The target is FliS, a flagellar secretion chaperone from Gammaproteobacteria: MSYGVKAYKAVGVKDDLAVADPHRVIQLLMQGALENIAKAKGAIERKDFAVKSATISKAMAIVSALQNSLDMEAGGEISDNLWSLYDFMINHLILASRESSLDKLNDILGILLTIKSAWDQIPVADREKGYQLQAQKQQQLAVGT

Our starting design is a helical minibinder of 71 residues: MTPAQRRREAHRILSGYILLVYLSDDDDDDAEEAERFFESLLRWARAYGGLSDAELARLRASFEEALRRRR

The site is mostly helical, with a hydrophobic patch around target P22, V25, L28 and L29 and charged residues such as K58 nearby. The binder meets it mainly with its first two helices. Every effect on binding that we discuss is computed rather than measured, as is every structure. Each variant is built on the working design, the best so far, and compared with it.

## Variant 1: position 44

We begin in binder helix 2 with W to V at position 44, where the tryptophan rests against target A20 and P22. The modelled interaction gets much weaker, and no reliable pose emerges. Valine is probably too short to replace a broad ring lying against proline.

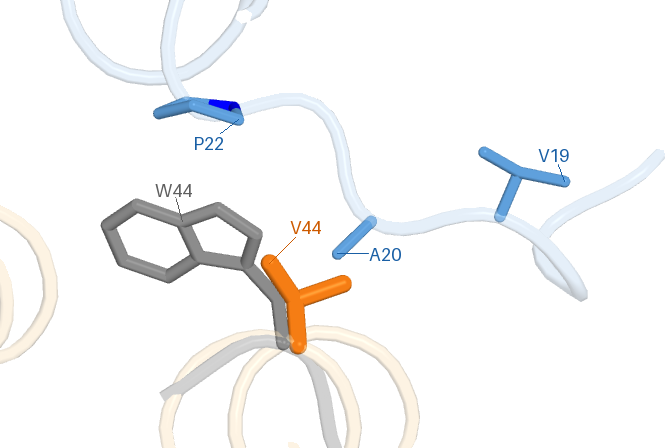
W to V at position 44, overlaid on the earlier pose, with the old side chain gray, the new one orange, and target V19, A20 and P22 blue. These views use one predicted model apiece and draw its polar contacts as dashes; the text goes by what most predictions agree on, which may be fewer bonds.

## Variant 2: position 43

Next door is R to F at position 43, where the arginine only grazes target A18. The result is a much weaker modelled interaction. The binder cannot be placed with confidence, and so faint an original contact does not explain the loss.

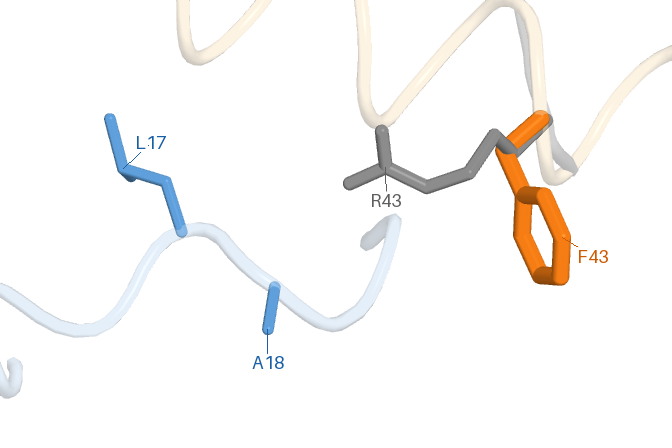
R to F at position 43, overlaid on the earlier pose beside target L17 and A18.

## Variant 3: position 9

In helix 1, E to A at position 9 removes a glutamate with no steady partner on the target. The modelled interaction is essentially unchanged. Alanine brushes target M72, while binder R12 and D26 lose contact with target S69 and S2. The charge seems dispensable, but we stay with the starting design.

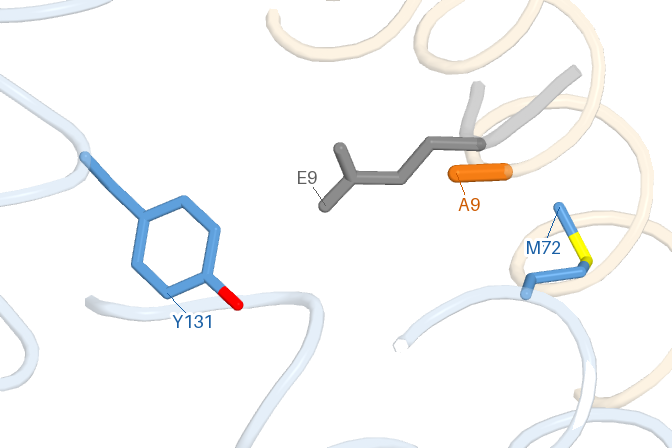
E to A at position 9, with target M72 and Y131.

## Variant 4: position 5

Now take Q to F at position 5, a helix 1 glutamine that skims target D71, E73 and A74. The modelled interaction holds about level, so the substitution is left behind. The ring settles against target D71, but an acidic edge probably offers phenylalanine little reward.

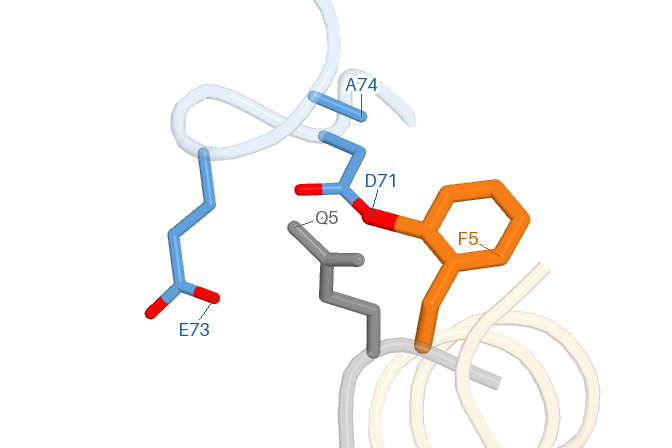
Q to F at position 5, near target D71, E73 and A74.

## Variant 5: position 16

Further along helix 1 comes G to L at position 16. The glycine hardly reaches target L29. Here the modelled interaction gets stronger, and this becomes the working design.

Leucine packs against target L29 and A65. The binder shifts, giving up contacts that include its R8 salt bridge to target E73. Filling a hydrophobic gap probably outweighs those losses, and leucine also suits a helix better than glycine does.

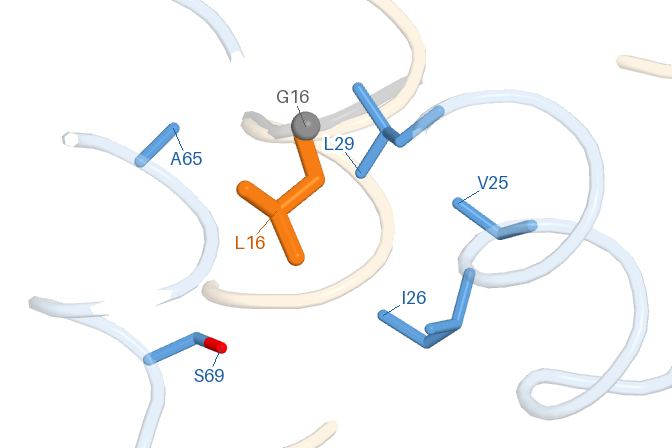
G to L at position 16, among target V25, I26, L29, A65 and S69.

## Variant 6: position 9

With E to D at position 9, we shorten a side chain that still has no lasting target contact. The modelled interaction weakens. Aspartate finds no partner either, although the pose moves and adds contacts elsewhere. Since alanine was tolerated earlier, aspartate's poorer fit to a helix is a plausible cause.

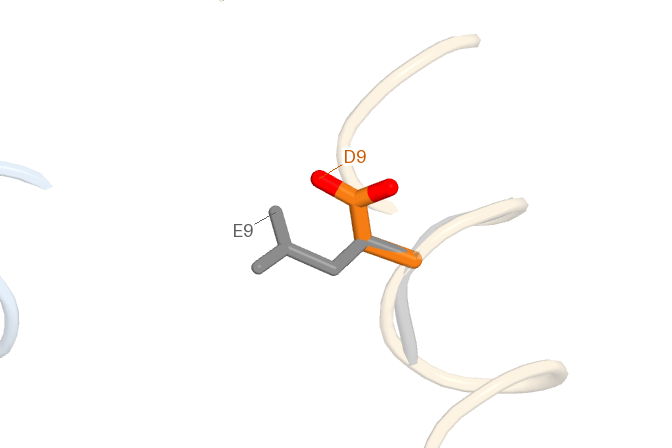
E to D at position 9, with the earlier binder overlaid on the new pose and no target residue close enough to draw.

## Variant 7: position 40

In helix 2, S to G at position 40 removes a side chain that lightly touches target A18 and A20. We get a stronger modelled interaction, so G40 joins L16 in the working design. The pose shifts, with glycine just brushing target A20. The contacts offer no clear explanation, though removing the side chain may let the helix settle more comfortably against this target loop.

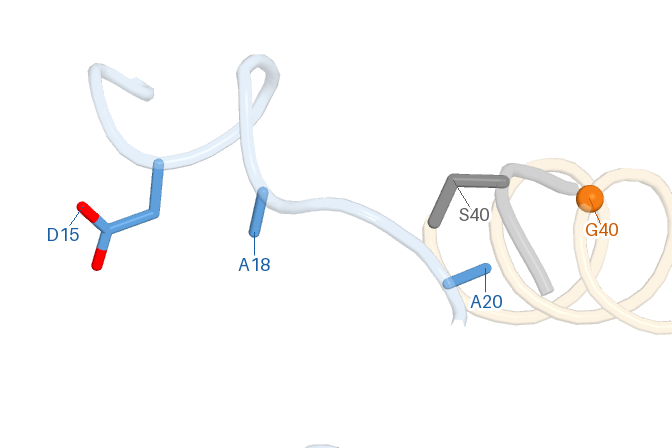
S to G at position 40, facing target D15, A18 and A20.

## Variant 8: position 16

Consider L to A at position 16, trimming the leucine that sits against target L29 and A65. The modelled interaction gets weaker. In a shifted pose, alanine keeps L29 but loses A65. Alanine forms helices well, so leucine's advantage over both smaller residues probably owes much to its reach.

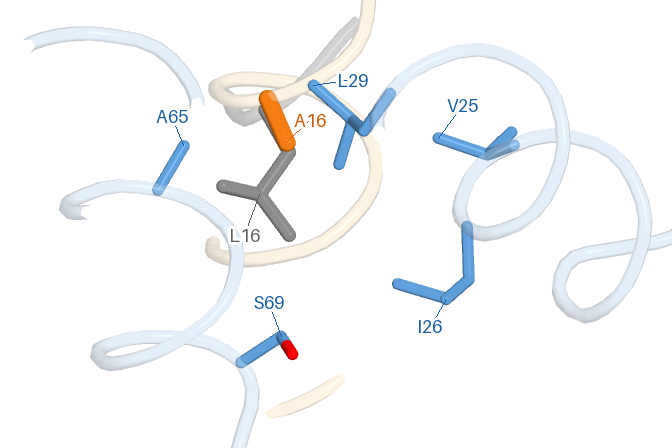
L to A at position 16, with target V25, I26, L29, A65 and S69.

## Variant 9: position 15

The substitution S to E at position 15 adds charge at a helix 1 position with no regular target contact. Little changes in the strength of the modelled interaction, and the working design keeps serine. The pose moves, but glutamate also stays clear of the target, which may explain the indifference.

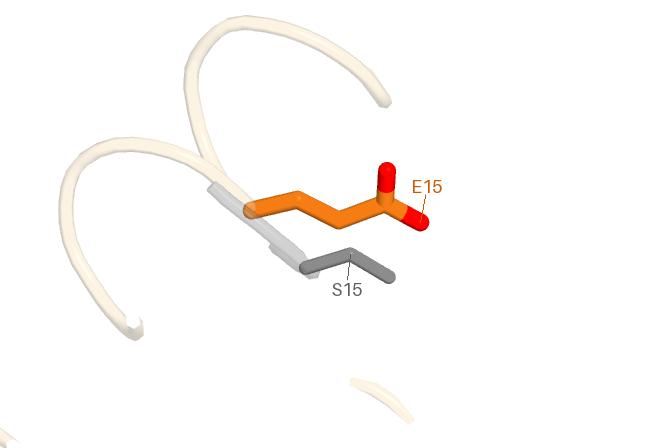
S to E at position 15, with no target residue near enough to show.

## Variant 10: position 44

We return to the tryptophan lying against target P22, with W to H at position 44. The modelled interaction comes out far weaker. Histidine merely grazes target A20, and as the binder moves, its Y17 leaves target L28. Neither valine nor this smaller, more polar ring replaces tryptophan, suggesting that a large hydrophobic face matters.

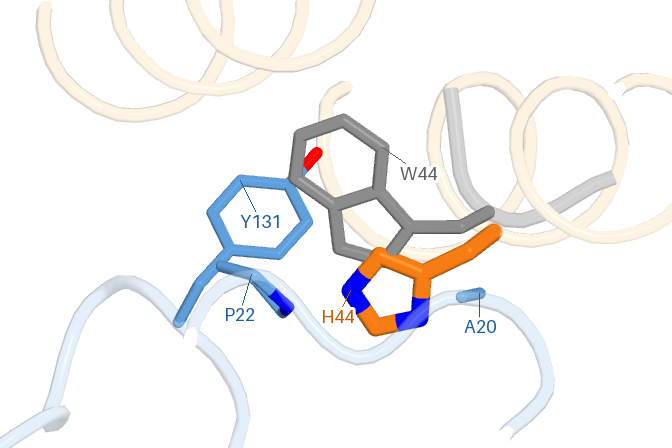
W to H at position 44, near target A20, P22 and Y131.

## Variant 11: positions 13, 37 and 62

Three substitutions come together: I to L at position 13, F to E at position 37, and S to A at position 62. Binder I13 contacts target P22 and V25, and F37 covers target A20, R24, V25 and L28. Binder S62, in helix 3, has no steady contact.

The modelled interaction gets much weaker, with no trustworthy pose. Putting a charge into the largely hydrophobic seat of F37 is the likeliest cause, but we cannot separate the three effects.

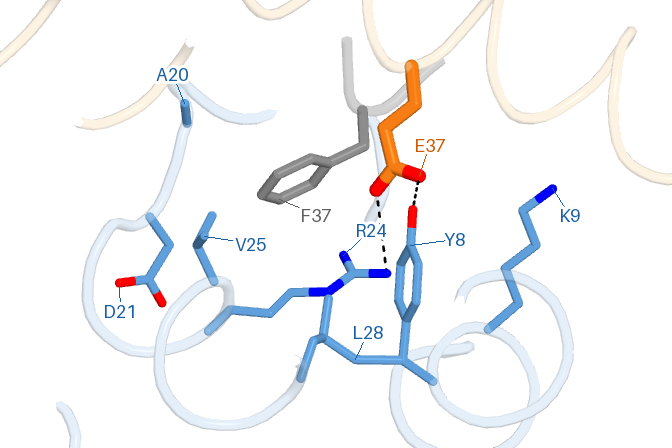
F to E at position 37, with target residues including A20, R24, V25 and L28.

## Variant 12: position 17

In helix 1, Y to G at position 17 removes a ring that leans on target L28. This weakens the modelled interaction sharply. Glycine scarcely reaches target V25, and the pose rearranges, pulling binder I13 off that valine. Lost packing and a more flexible helix could both contribute.

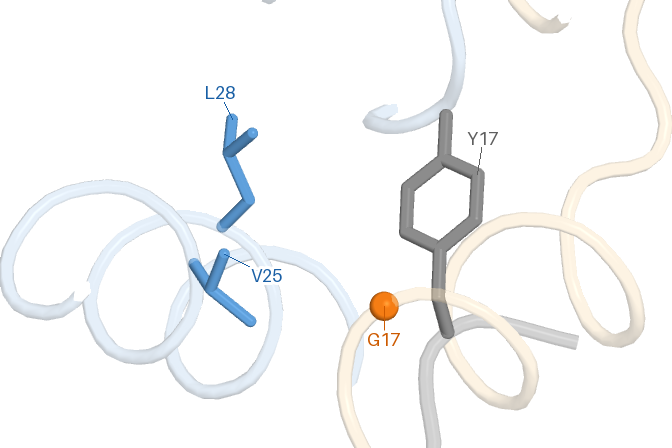
Y to G at position 17, beside target V25 and L28.

## Variant 13: positions 5, 15 and 59

Here we have Q to Y at position 5, S to E at position 15, and, in helix 3, L to H at position 59. None of the old residues holds a steady target contact. The modelled interaction strengthens, and all three substitutions enter the working design.

Tyrosine just brushes target D71, the other two stay off the target, and binder Y17 loses target L28 as the pose shifts. These contacts do not explain the gain. E15 alone made little difference, but we cannot assign credit within the combination.

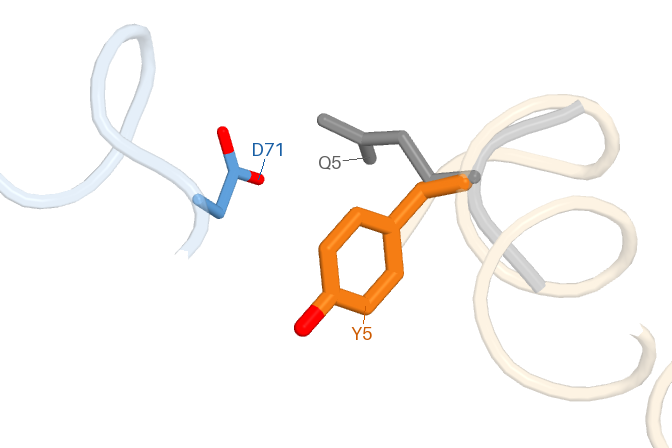
Q to Y at position 5 near target D71, with the earlier binder overlaid on the new pose.

## Variant 14: position 30

In the binder's acidic loop, D to P at position 30 replaces a residue lying against target K6. The modelled interaction stays about as strong, and we keep aspartate. Proline makes no steady contact. Binder D25 loses its salt bridge to target K58 while binder D28 gains one to target K39, so the loop may be trading comparable interactions.

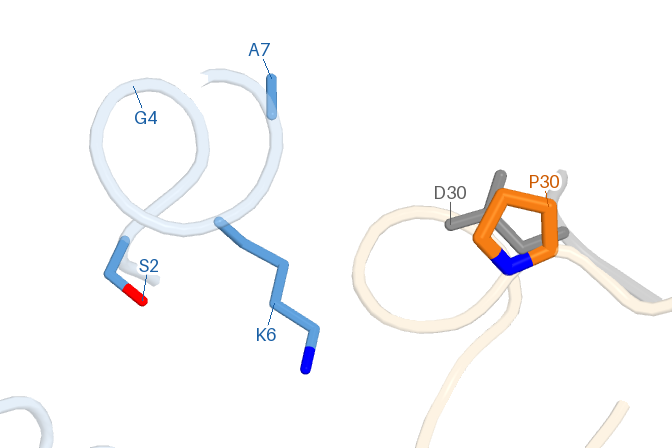
D to P at position 30, with target S2, G4, K6 and A7.

## Variant 15: position 41

Next is L to K at position 41, where the helix 2 leucine nestles against target A20, D21 and V25. A much weaker modelled interaction follows. Lysine instead hydrogen-bonds to target Y8, and in the altered pose binder I13 and F37 lose target V25 and A20, respectively. New polar contacts apparently cannot repay the disrupted hydrophobic packing.

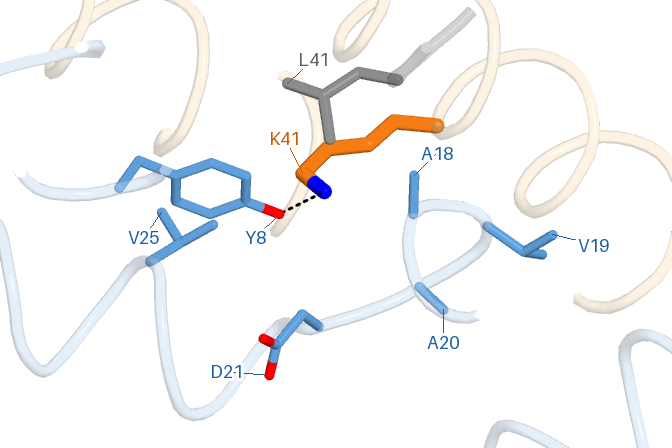
L to K at position 41, with target residues including Y8, A20, D21 and V25.

## Variant 16: positions 13, 20 and 37

This variant combines I to Y at position 13, L to F at position 20, and F to V at position 37. Beforehand, I13 meets target P22 and V25, L20 meets target L28 and L29, and F37 spans target V5, A20, R24, V25 and L28.

The modelled interaction is far weaker. Both new rings keep their predecessors' partners, whereas valine only skims target A20 and R24. That points toward the loss of F37, although crowding by the larger rings could also contribute.

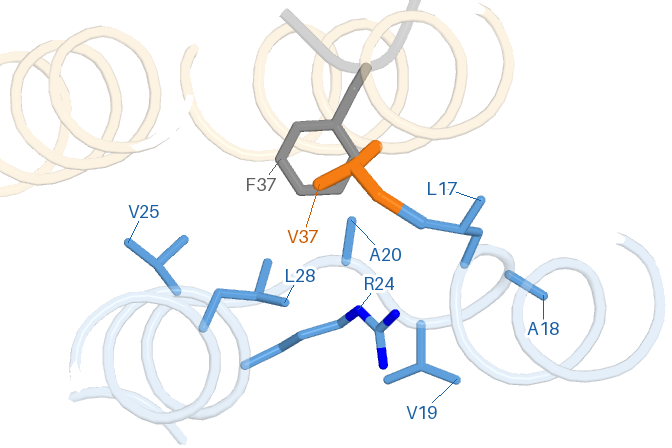
F to V at position 37, with target residues including A20, R24, V25 and L28.

## Variant 17: position 23

At the end of helix 1 comes L to F at position 23. Leucine touches target I62 and makes a backbone hydrogen bond to target K58. The modelled interaction weakens greatly. Phenylalanine lies against target K58 and A61, without the hydrogen bond or the I62 contact. Its bulk probably pushes this helix end out of position.

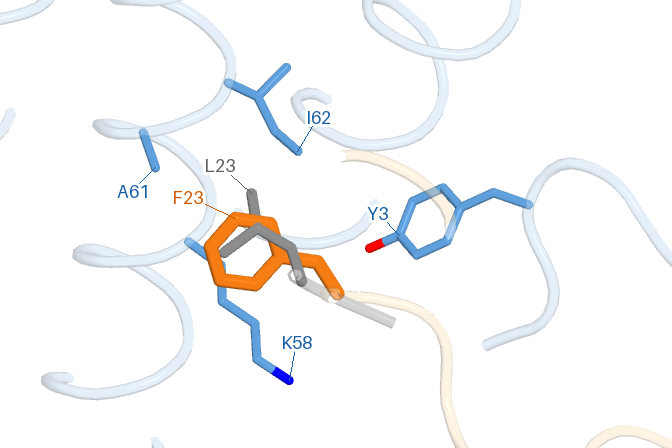
L to F at position 23, among target Y3, K58, A61 and I62.

## Variant 18: positions 17, 20 and 40

Now we combine Y to I at position 17, L to I at position 20, and G to M at position 40. The tyrosine rests on target V25, the leucine on target L28 and L29, and the glycine grazes target A20.

The modelled interaction becomes much weaker, leaving no dependable pose to inspect. Methionine may crowd the target loop, and isoleucine's branch near the backbone may fit poorly, but neither idea is tested alone.

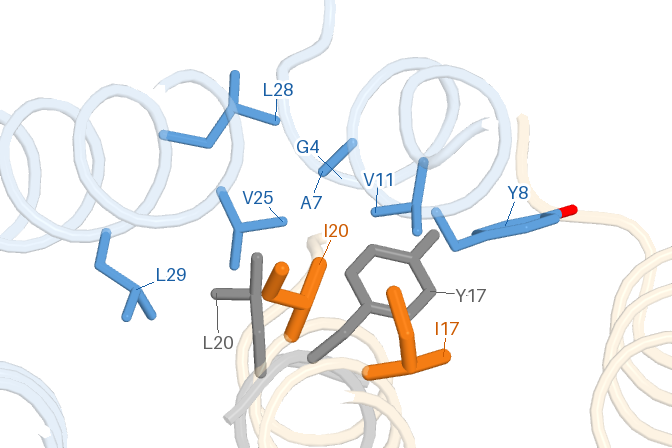
L to I at position 20 and Y to I at position 17, with target residues including Y8, V25, L28 and L29.

## Variant 19: position 20

With L to T at position 20, only the leucine against target L28 and L29 changes. The modelled interaction gets much weaker. Threonine still touches both residues in a shifted pose, but it is shorter and carries a hydroxyl, so it probably covers this hydrophobic surface less well. Keeping the same neighbors need not preserve the quality of a contact.

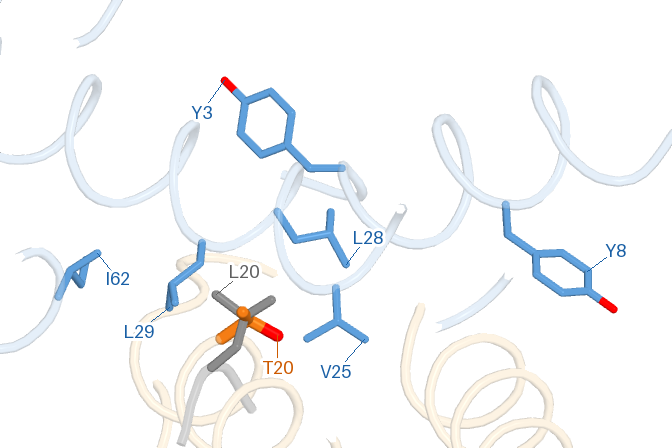
L to T at position 20, with target Y3, Y8, V25, L28, L29 and I62.

## What the predictions favor

The best design overall is variant 13: MTPAYRRREAHRILELYILLVYLSDDDDDDAEEAERFFEGLLRWARAYGGLSDAELARHRASFEEALRRRR

It carries Y5, E15, L16, G40 and H59, and its modelled interaction is much stronger than the starting design's, with a confidently predicted interface.

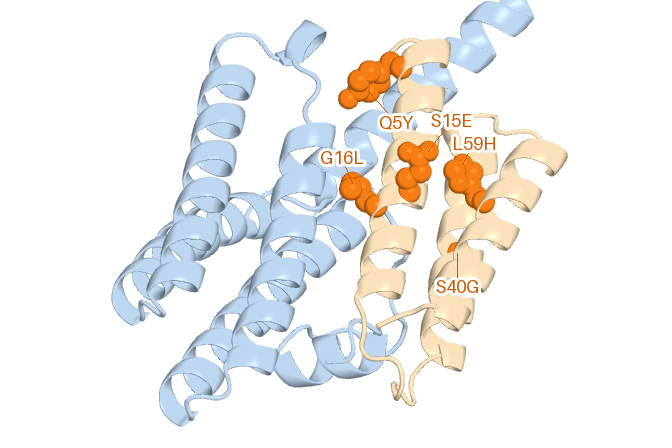
The whole final complex, with the target pale blue, the binder pale orange, and side chains that differ from the start as orange spheres.

For this target, the predictions favor two helices presenting a closely fitted hydrophobic face. On binder helix 1, I13 and Y17 cover target V25, position 16 does best with leucine's reach to target L29 and A65, and leucines at 20 and 23 meet target L28, L29 and I62. On helix 2, they favor tryptophan at 44 against target P22, leucine at 41 against target V25, and glycine at 40. A broad ring at 37 also appears valuable, though that evidence comes from combined substitutions. At the rim, binder D25 pairs with target K39 and K58, in an acidic loop that seems to allow some rearrangement.

The predictions argue against shrinking binder positions 16, 17 or 44, putting polar or charged side chains at 20 or 41, placing phenylalanine at 23 or 43, and using aspartate at 9. Above all, they favor nonpolar side chains sized to fit the patch around target V25, L28 and L29.